The target is a bacterial protein containing a HicB-like antitoxin domain, a family associated with toxin-antitoxin systems. Its binding site spans a set of β-strands, the adjoining loops and a helical face.

Target sequence: MRKIDLKIAIWKEGKYYVAQCLNVDISSFGKTKKEALENLDEALALYFEDAKAEKVSKIEKPELVNISLKYA

Starting design, a 94-residue minibinder: NEEGEPLSPAEKRREAKRELRVLDKQIEAFNKLVRENGEEMDPEEIERPLEILEESQRKIAGEVVSKIFPGAPVEELSADELRAILEAVVAALQ

Predicted starting complex, target first:
């Protein structure tokens, strides 16, 4: 069977976590990181039914970069 | 499809059904979050994850609506409106 290489970002917002698949813009939530990932995984499994993996955007070597903006 | 051919009616319905299941799974996760924290979450605390949900659903549903109806102005439609279009496609099977 095929493997799909996905890049997932996870962050906390207040009392919950957001997990987002960067490749396809699917997001999910949980009160823990594990729960957010489990919920996202279930949504991704449904999304990739029917072997749609060939149309997935590739994201190579994603990085988090801090930028400070100054306003007047 | 991947071969560049227009989707058949059966393929359109299959895509719409699959996408609706994805949208429903996201709603289930959101509802669980609210249920497990809802008595302690202010309306303001619910607003942000609701915005995240709506944005994600709009993009996901828009992708499939664009495949089914090339040229549709998906950028002008809400997640609810896009979902309604997908539901109508599925109902056409009946």
């Amino acid at each position: 069977m095929r493997k799909i290489d996905l890049k997932i970002a996870i962050w906390k917002e207040g009392k919950y976590y957001v997990a987002q698949c960067l490749n396809v813009d699917i997001s999910s939530f949980g009160k823990t990181k594990k729960e957010a990932l489990e919920n996202l995984d279930e949504a991704l499994a449904l999304y990739f039914e029917d072997a749609k993996a060939e149309k997935v955007s590739k994201i190579e070597k994603p990085e988090l970069v801090n930028i400070s903006l100054k306003y007047a | 499809n991947e071969e560049g051919e227009p989707l058949s009616p059966a393929e359109k319905r299959r895509e719409a059904k699959r996408e609706l299941r994805v949208l429903d799974k996201q709603i289930e996760a959101f509802n669980k979050l609210v249920r497990e924290n809802g008595e302690e979450m202010d309306p303001e605390e619910i607003e942000r994850p609701l915005e995240i949900l709506e944005e994600s659903q709009r993009k996901i549903a828009g992708e499939v609506v664009s495949k089914i109806f090339p040229g549709a102005p998906v950028e002008e439609l809400s997640a609810d409106e896009l979902r309604a279009i997908l539901e109508a496609v599925v109902a056409a099977l009946q």

The strands present target Y16, V18, I26, S27 and F29, and the helical face presents target N39, E42, A43, L46 and Y47. The binder meets them mainly with its first and second helices. All structures and binding outcomes described here are computed, not measured. Mutations are always in the binder, and each round is compared with the parent sequence, the best design up to that point.

In round 1, N1Q+Q26R is expected to reduce affinity greatly. N1 lies in a loop with no stable target contact, whereas Q26, in the first helix, hydrogen bonds to the backbone of target S27. The variant cannot be placed reliably on the target. A longer, charged arginine may be unable to reproduce that bond, although neither mutation is tested alone.

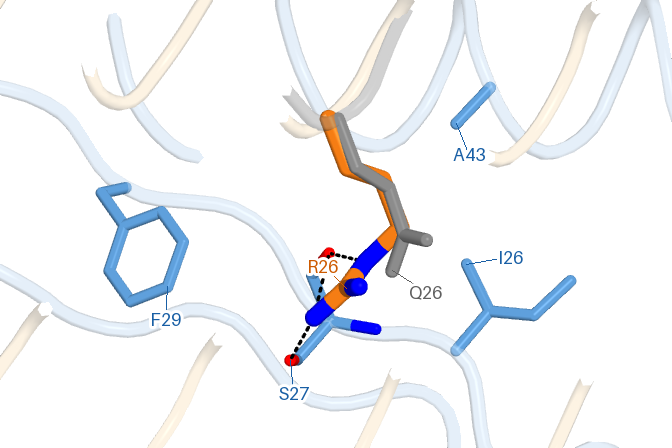
Q26R near target I26, S27, F29 and A43, with the old side chain in gray, the new one in orange and target residues in blue. Throughout, dashed lines are the polar contacts of just the one model drawn; the discussion ignores those that don't recur across predictions.

Round 2 introduces R48M+L53T, and the variant is expected to be a much weaker binder. In the parent's second helix, R48 forms a salt bridge with target E13 and L53 rests against target F29. No dependable binding mode emerges for the variant. Methionine cannot pair with a carboxylate and threonine offers less nonpolar surface to an aromatic ring, so either change could contribute.

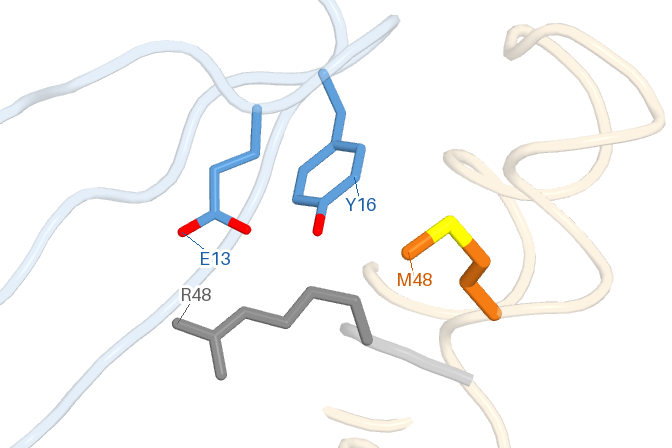
R48M near target E13 and Y16, with the variant superposed on the earlier design's pose.

E45L+P49L, in round 3, is expected to enhance affinity. Near the start of the second helix, E45 gives up a salt bridge with target K15, and its replacement lies against target E13 and Y16. P49 contacts target Y16 and F29, while L49 contacts target E13 and F29. Binder L33 also shifts from target F29 toward G30 and K31, and binder N37 reaches target Y16. Better nonpolar coverage of the strands plausibly outweighs the lost charge pair. Both mutations enter the parent sequence.

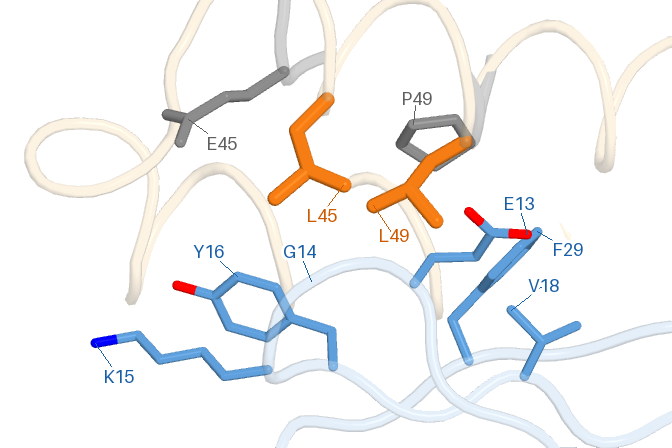
P49L and E45L with target E13, G14, K15, Y16, V18 and F29.

Round 4 tests L33I+E63S, which is expected to give a weaker binder. In the first helix, L33 contacts target Y16, G30 and K31; isoleucine keeps the first two but exchanges target K31 for F29. In the second helix, S63 loses the hydrogen bond that E63 makes to target Y47. The β-branched isoleucine may fit less well, or the lost bond may matter. The parent is retained.

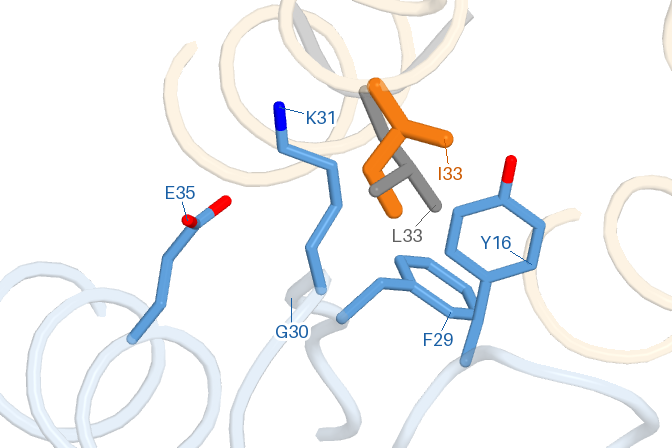
L33I with target Y16, F29, G30, K31 and E35.

A large reduction in affinity is expected for R18M+L33Q in round 5. In the parent, R18 of the first helix forms a salt bridge with target D50, and L33 covers the patch around target Y16 and G30. The variant's position on the target is uncertain. Removing a complementary charge and placing an amide on a packing surface are both plausible causes.

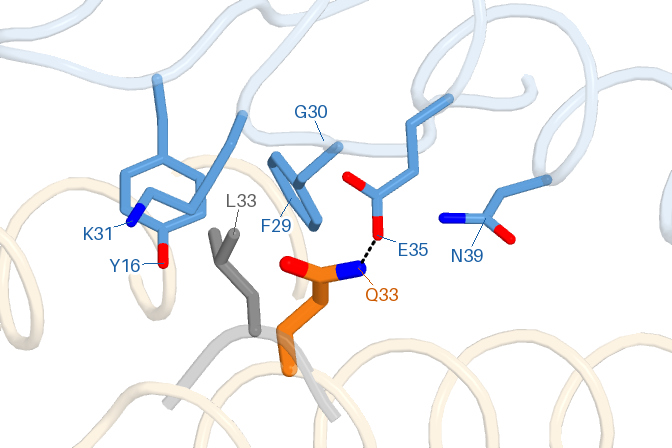
L33Q near target Y16, F29, G30, K31, E35 and N39.

In round 6, R14Q+S56I is expected to yield a far weaker binder. R14, in the first helix, only grazes target D50, but S56, in the second, hydrogen bonds to the backbone of target D25 and S27. The variant has no well-defined binding mode. Isoleucine lacks the hydroxyl and adds bulk beside the target backbone, making it the likelier cause.

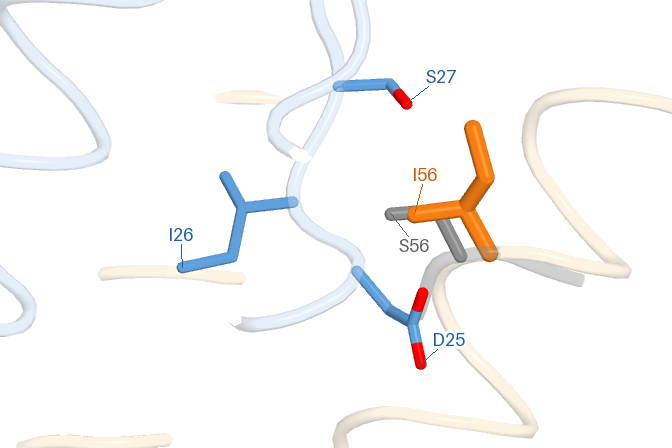
S56I near target D25, I26 and S27.

The round 7 pair, K25Y+I60K, is expected to reduce affinity sharply. K25, in the first helix, lies across target E42, A43 and L46 and forms a salt bridge with target E42. Tyrosine keeps the packing and hydrogen bonds to target N39, but gives up the charge pair. In the second helix, I60 rests on target I26 and Y47; lysine also reaches target V24 and hydrogen bonds to target Y47, while binder E63 loses its own bond to that residue. The new contacts may not repay the lost salt bridge and the cost of putting a charge among nonpolar groups.

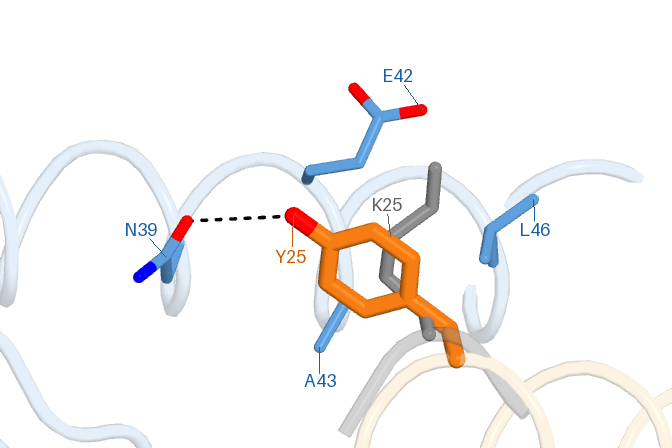
K25Y with target N39, E42, A43 and L46.

With E19M+I60V, the round 8 variant is expected to be a stronger binder. E19, in the first helix, scarcely reaches target Y47, whereas methionine packs against it. V60 keeps the contacts of I60 with target I26 and Y47. A flexible, nonpolar side chain suits an aromatic ring, so M19 is the more evident explanation, though its effect is not isolated. Both mutations join the parent sequence.

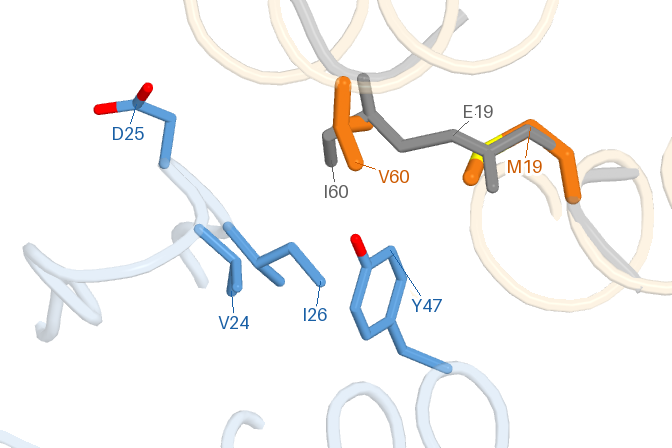
I60V and E19M with target V24, D25, I26 and Y47.

In round 9, K17E+L50R is expected to leave affinity about the same. Neither position 17 in the first helix nor position 50 in the second engages the target before or after mutation, which probably explains why such large chemical changes are tolerated. The parent is kept.

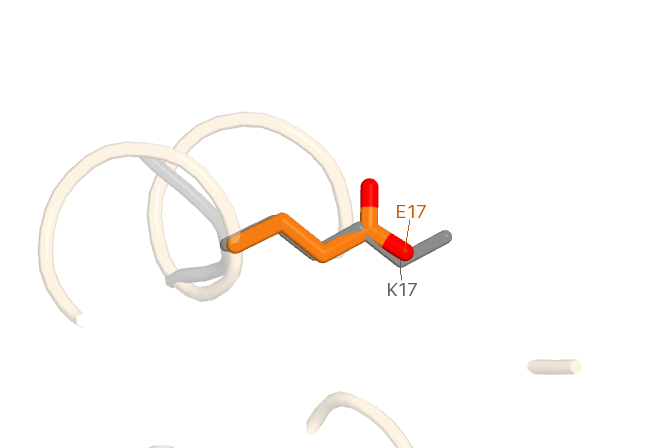
K17E, with no target residue close enough to be drawn.

Little change in affinity is expected from V64A+K67R in round 10. Both sit in the second helix, where position 64 makes no stable target contact and position 67 moves from brushing target E54 to brushing target K55. Binder V60 loses contact with target Y47 at no apparent cost. Neither mutation is adopted.

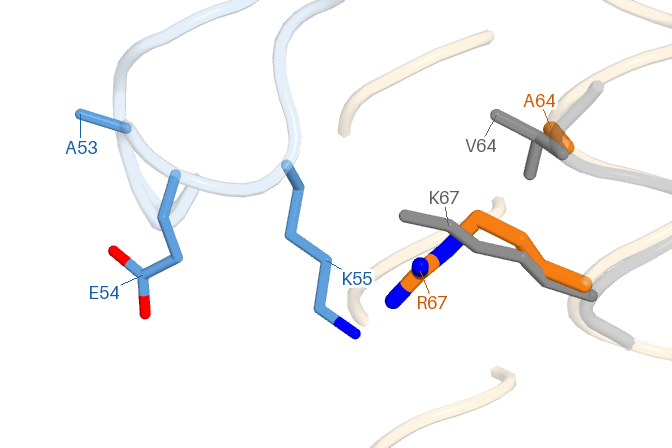
K67R and V64A near target A53, E54 and K55.

Round 11 combines K67R+L77Y, and the variant is expected to bind about as well as the parent. R67 makes no lasting contact here, and loop position 77 makes none as either leucine or tyrosine. Both appear peripheral, and the parent stands.

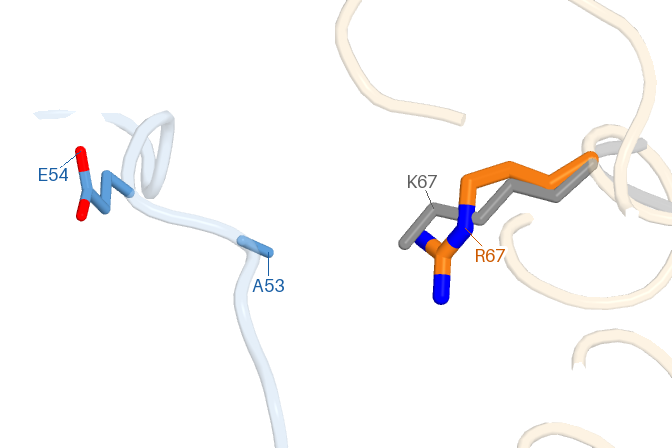
K67R near target A53 and E54.

For E3N+F30Y, in round 12, expected affinity is essentially unchanged. Loop position 3 stays free of the target. In the first helix, tyrosine lies against target F29 as F30 does, suggesting that the ring supplies the contact and the hydroxyl adds little. The pair is not carried forward.

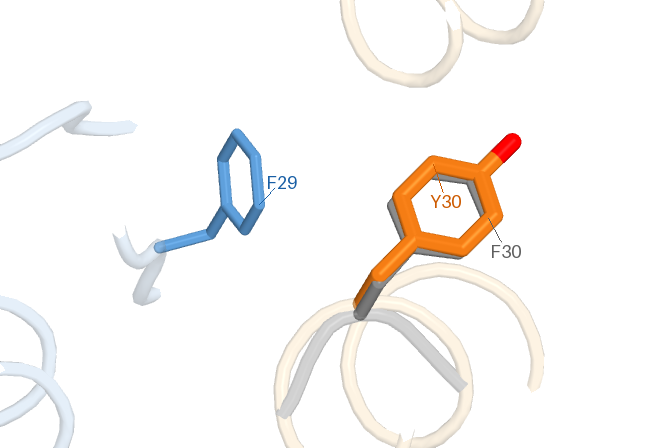
F30Y with target F29.

A29G+S56L, in round 13, is expected to make a much weaker binder. In the parent, A29 of the first helix touches target N39, and S56 bonds to the backbone of target D25 and S27. No reliable complex is obtained for the variant. Glycine may destabilize the helix, but the parallel with round 6 suggests that position 56 needs a small hydrogen-bonding side chain.

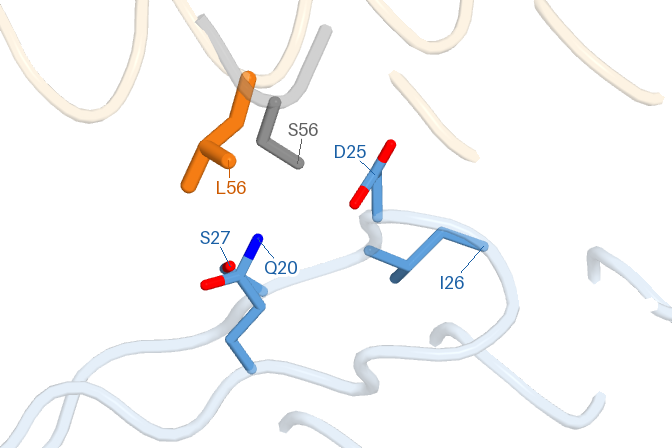
S56L near target Q20, D25, I26 and S27.

In round 14, F30Y+I52S is expected to reduce affinity. Y30 again contacts target F29. I52, in the second helix, packs against target E13, V18 and F29, whereas serine only skims the latter two. Because F30Y is tolerated in round 12, the loss probably comes from leaving this largely nonpolar patch underfilled.

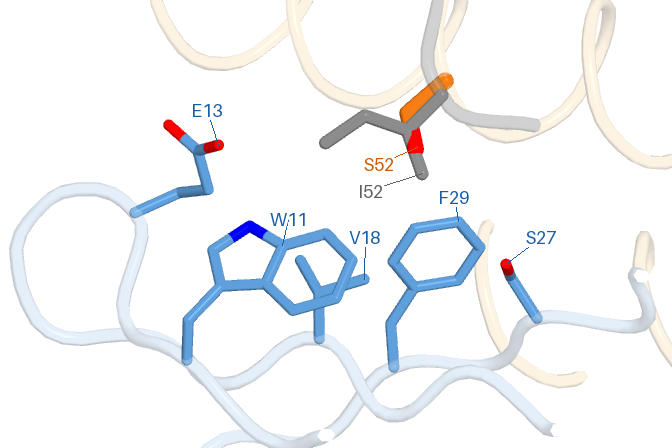
I52S with target W11, E13, V18, S27 and F29.

Round 15 makes R21K+A29S in the first helix, with no appreciable change in expected affinity. Lysine preserves both the packing of R21 on target L46 and its salt bridge with target E49, and serine touches target N39 as alanine does. These conservative exchanges appear to keep the relevant chemistry, and the parent remains in place.

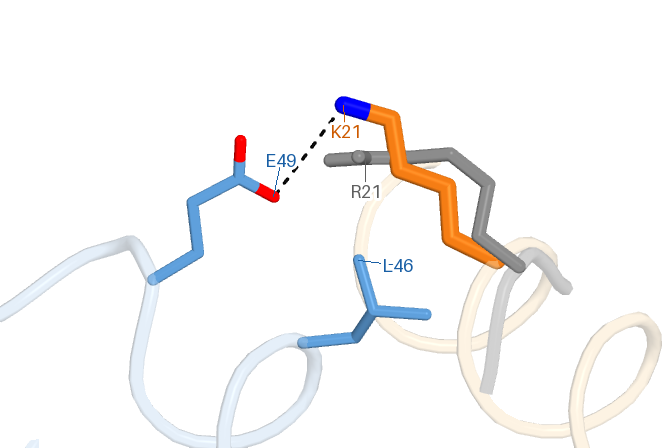
R21K with target L46 and E49.

A weaker binder is expected from E36R+K67L in round 16. Position 36, in the first helix, has no stable target contact in either form, and L67 loses only a marginal approach to target E54. Elsewhere, binder K59 leaves target D25, and like charges draw together: binder E15 with target D50, and binder R18 with target K52. These shifts may contribute, but the mutated residues' own contacts do not explain the result.

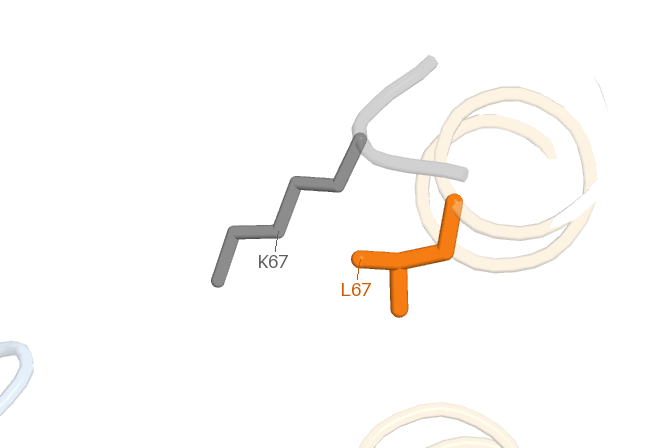
K67L, with the old binder superposed on the new pose and no target residue close enough to be drawn.

In round 17, R18F+M41W is expected to reduce affinity substantially. In the current parent, R18 packs on target Y47, hydrogen bonds to its backbone and forms a salt bridge with target E54. Phenylalanine replaces these with packing on target D50. In the loop between the helices, W41 contacts target Y16 as M41 does, although binder E40 loses its salt bridge with target K15. Together with round 5, this suggests that the acidic region calls for a positive charge at position 18.

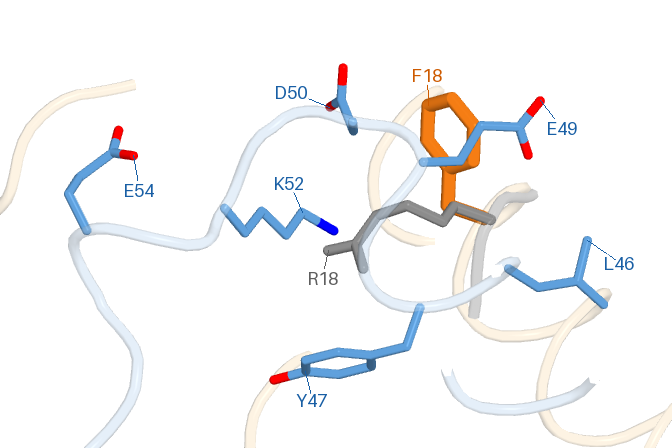
R18F with target L46, Y47, E49, D50, K52 and E54.

E3S+V60P, in round 18, is expected to have little effect on affinity. Position 3 remains out of contact. P60 keeps the packing on target I26 but not on target Y47, and binder E63 loses its hydrogen bond to target Y47. Those interactions therefore seem dispensable in this background, although proline usually disfavors a helix. The parent is retained.

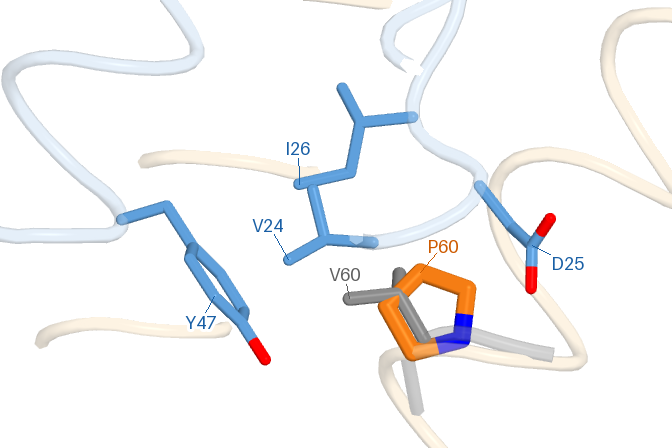
V60P with target V24, D25, I26 and Y47.

The best design overall is that of round 8, carrying E19M+E45L+P49L+I60V. It has a confidently modelled interface and is expected to be a much stronger binder than the starting design.

Final design: NEEGEPLSPAEKRREAKRMLRVLDKQIEAFNKLVRENGEEMDPELIERLLEILEESQRKVAGEVVSKIFPGAPVEELSADELRAILEAVVAALQ

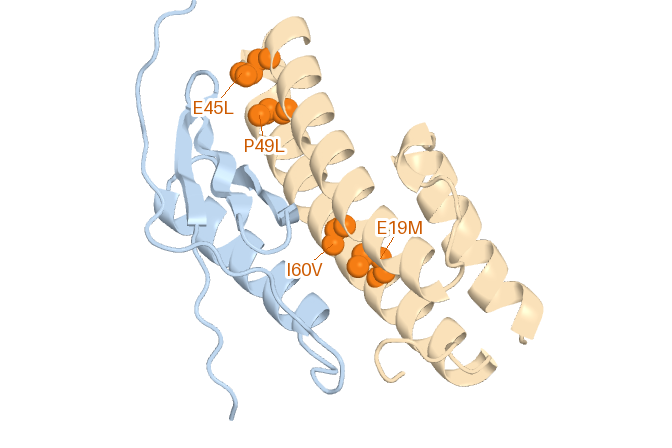
The final complex, with the target in pale blue, the binder in pale orange and side chains that differ from the start as orange spheres.

For this target, the predictions favor nonpolar coverage of two surfaces. On the strands, binder L33, L45, L49, I52 and L53 and an aromatic residue at position 30 cover the region around target Y16, V18 and F29. Around target I26, L46 and Y47, the packing comes from binder M19, V22 and a compact, uncharged residue at position 60.

The predictions also favor specific polar partners. Binder Q26 and the small S56 hydrogen bond to the backbone of the target strand, while binder R18, R or K at 21, K25 and R48 pair with target E54, E49, E42 and E13, respectively. Because mutations come in pairs, these assignments are inferences, best supported at positions 18, 52 and 56. The changes to avoid are bulky nonpolar residues at 56, loss of positive charge at 18, 25 or 48, arginine at 26, polar residues at 33, 52 or 53, and lysine at 60. Substitutions at the non-contacting positions 3, 17, 50, 64 and 77 are predicted to make little difference.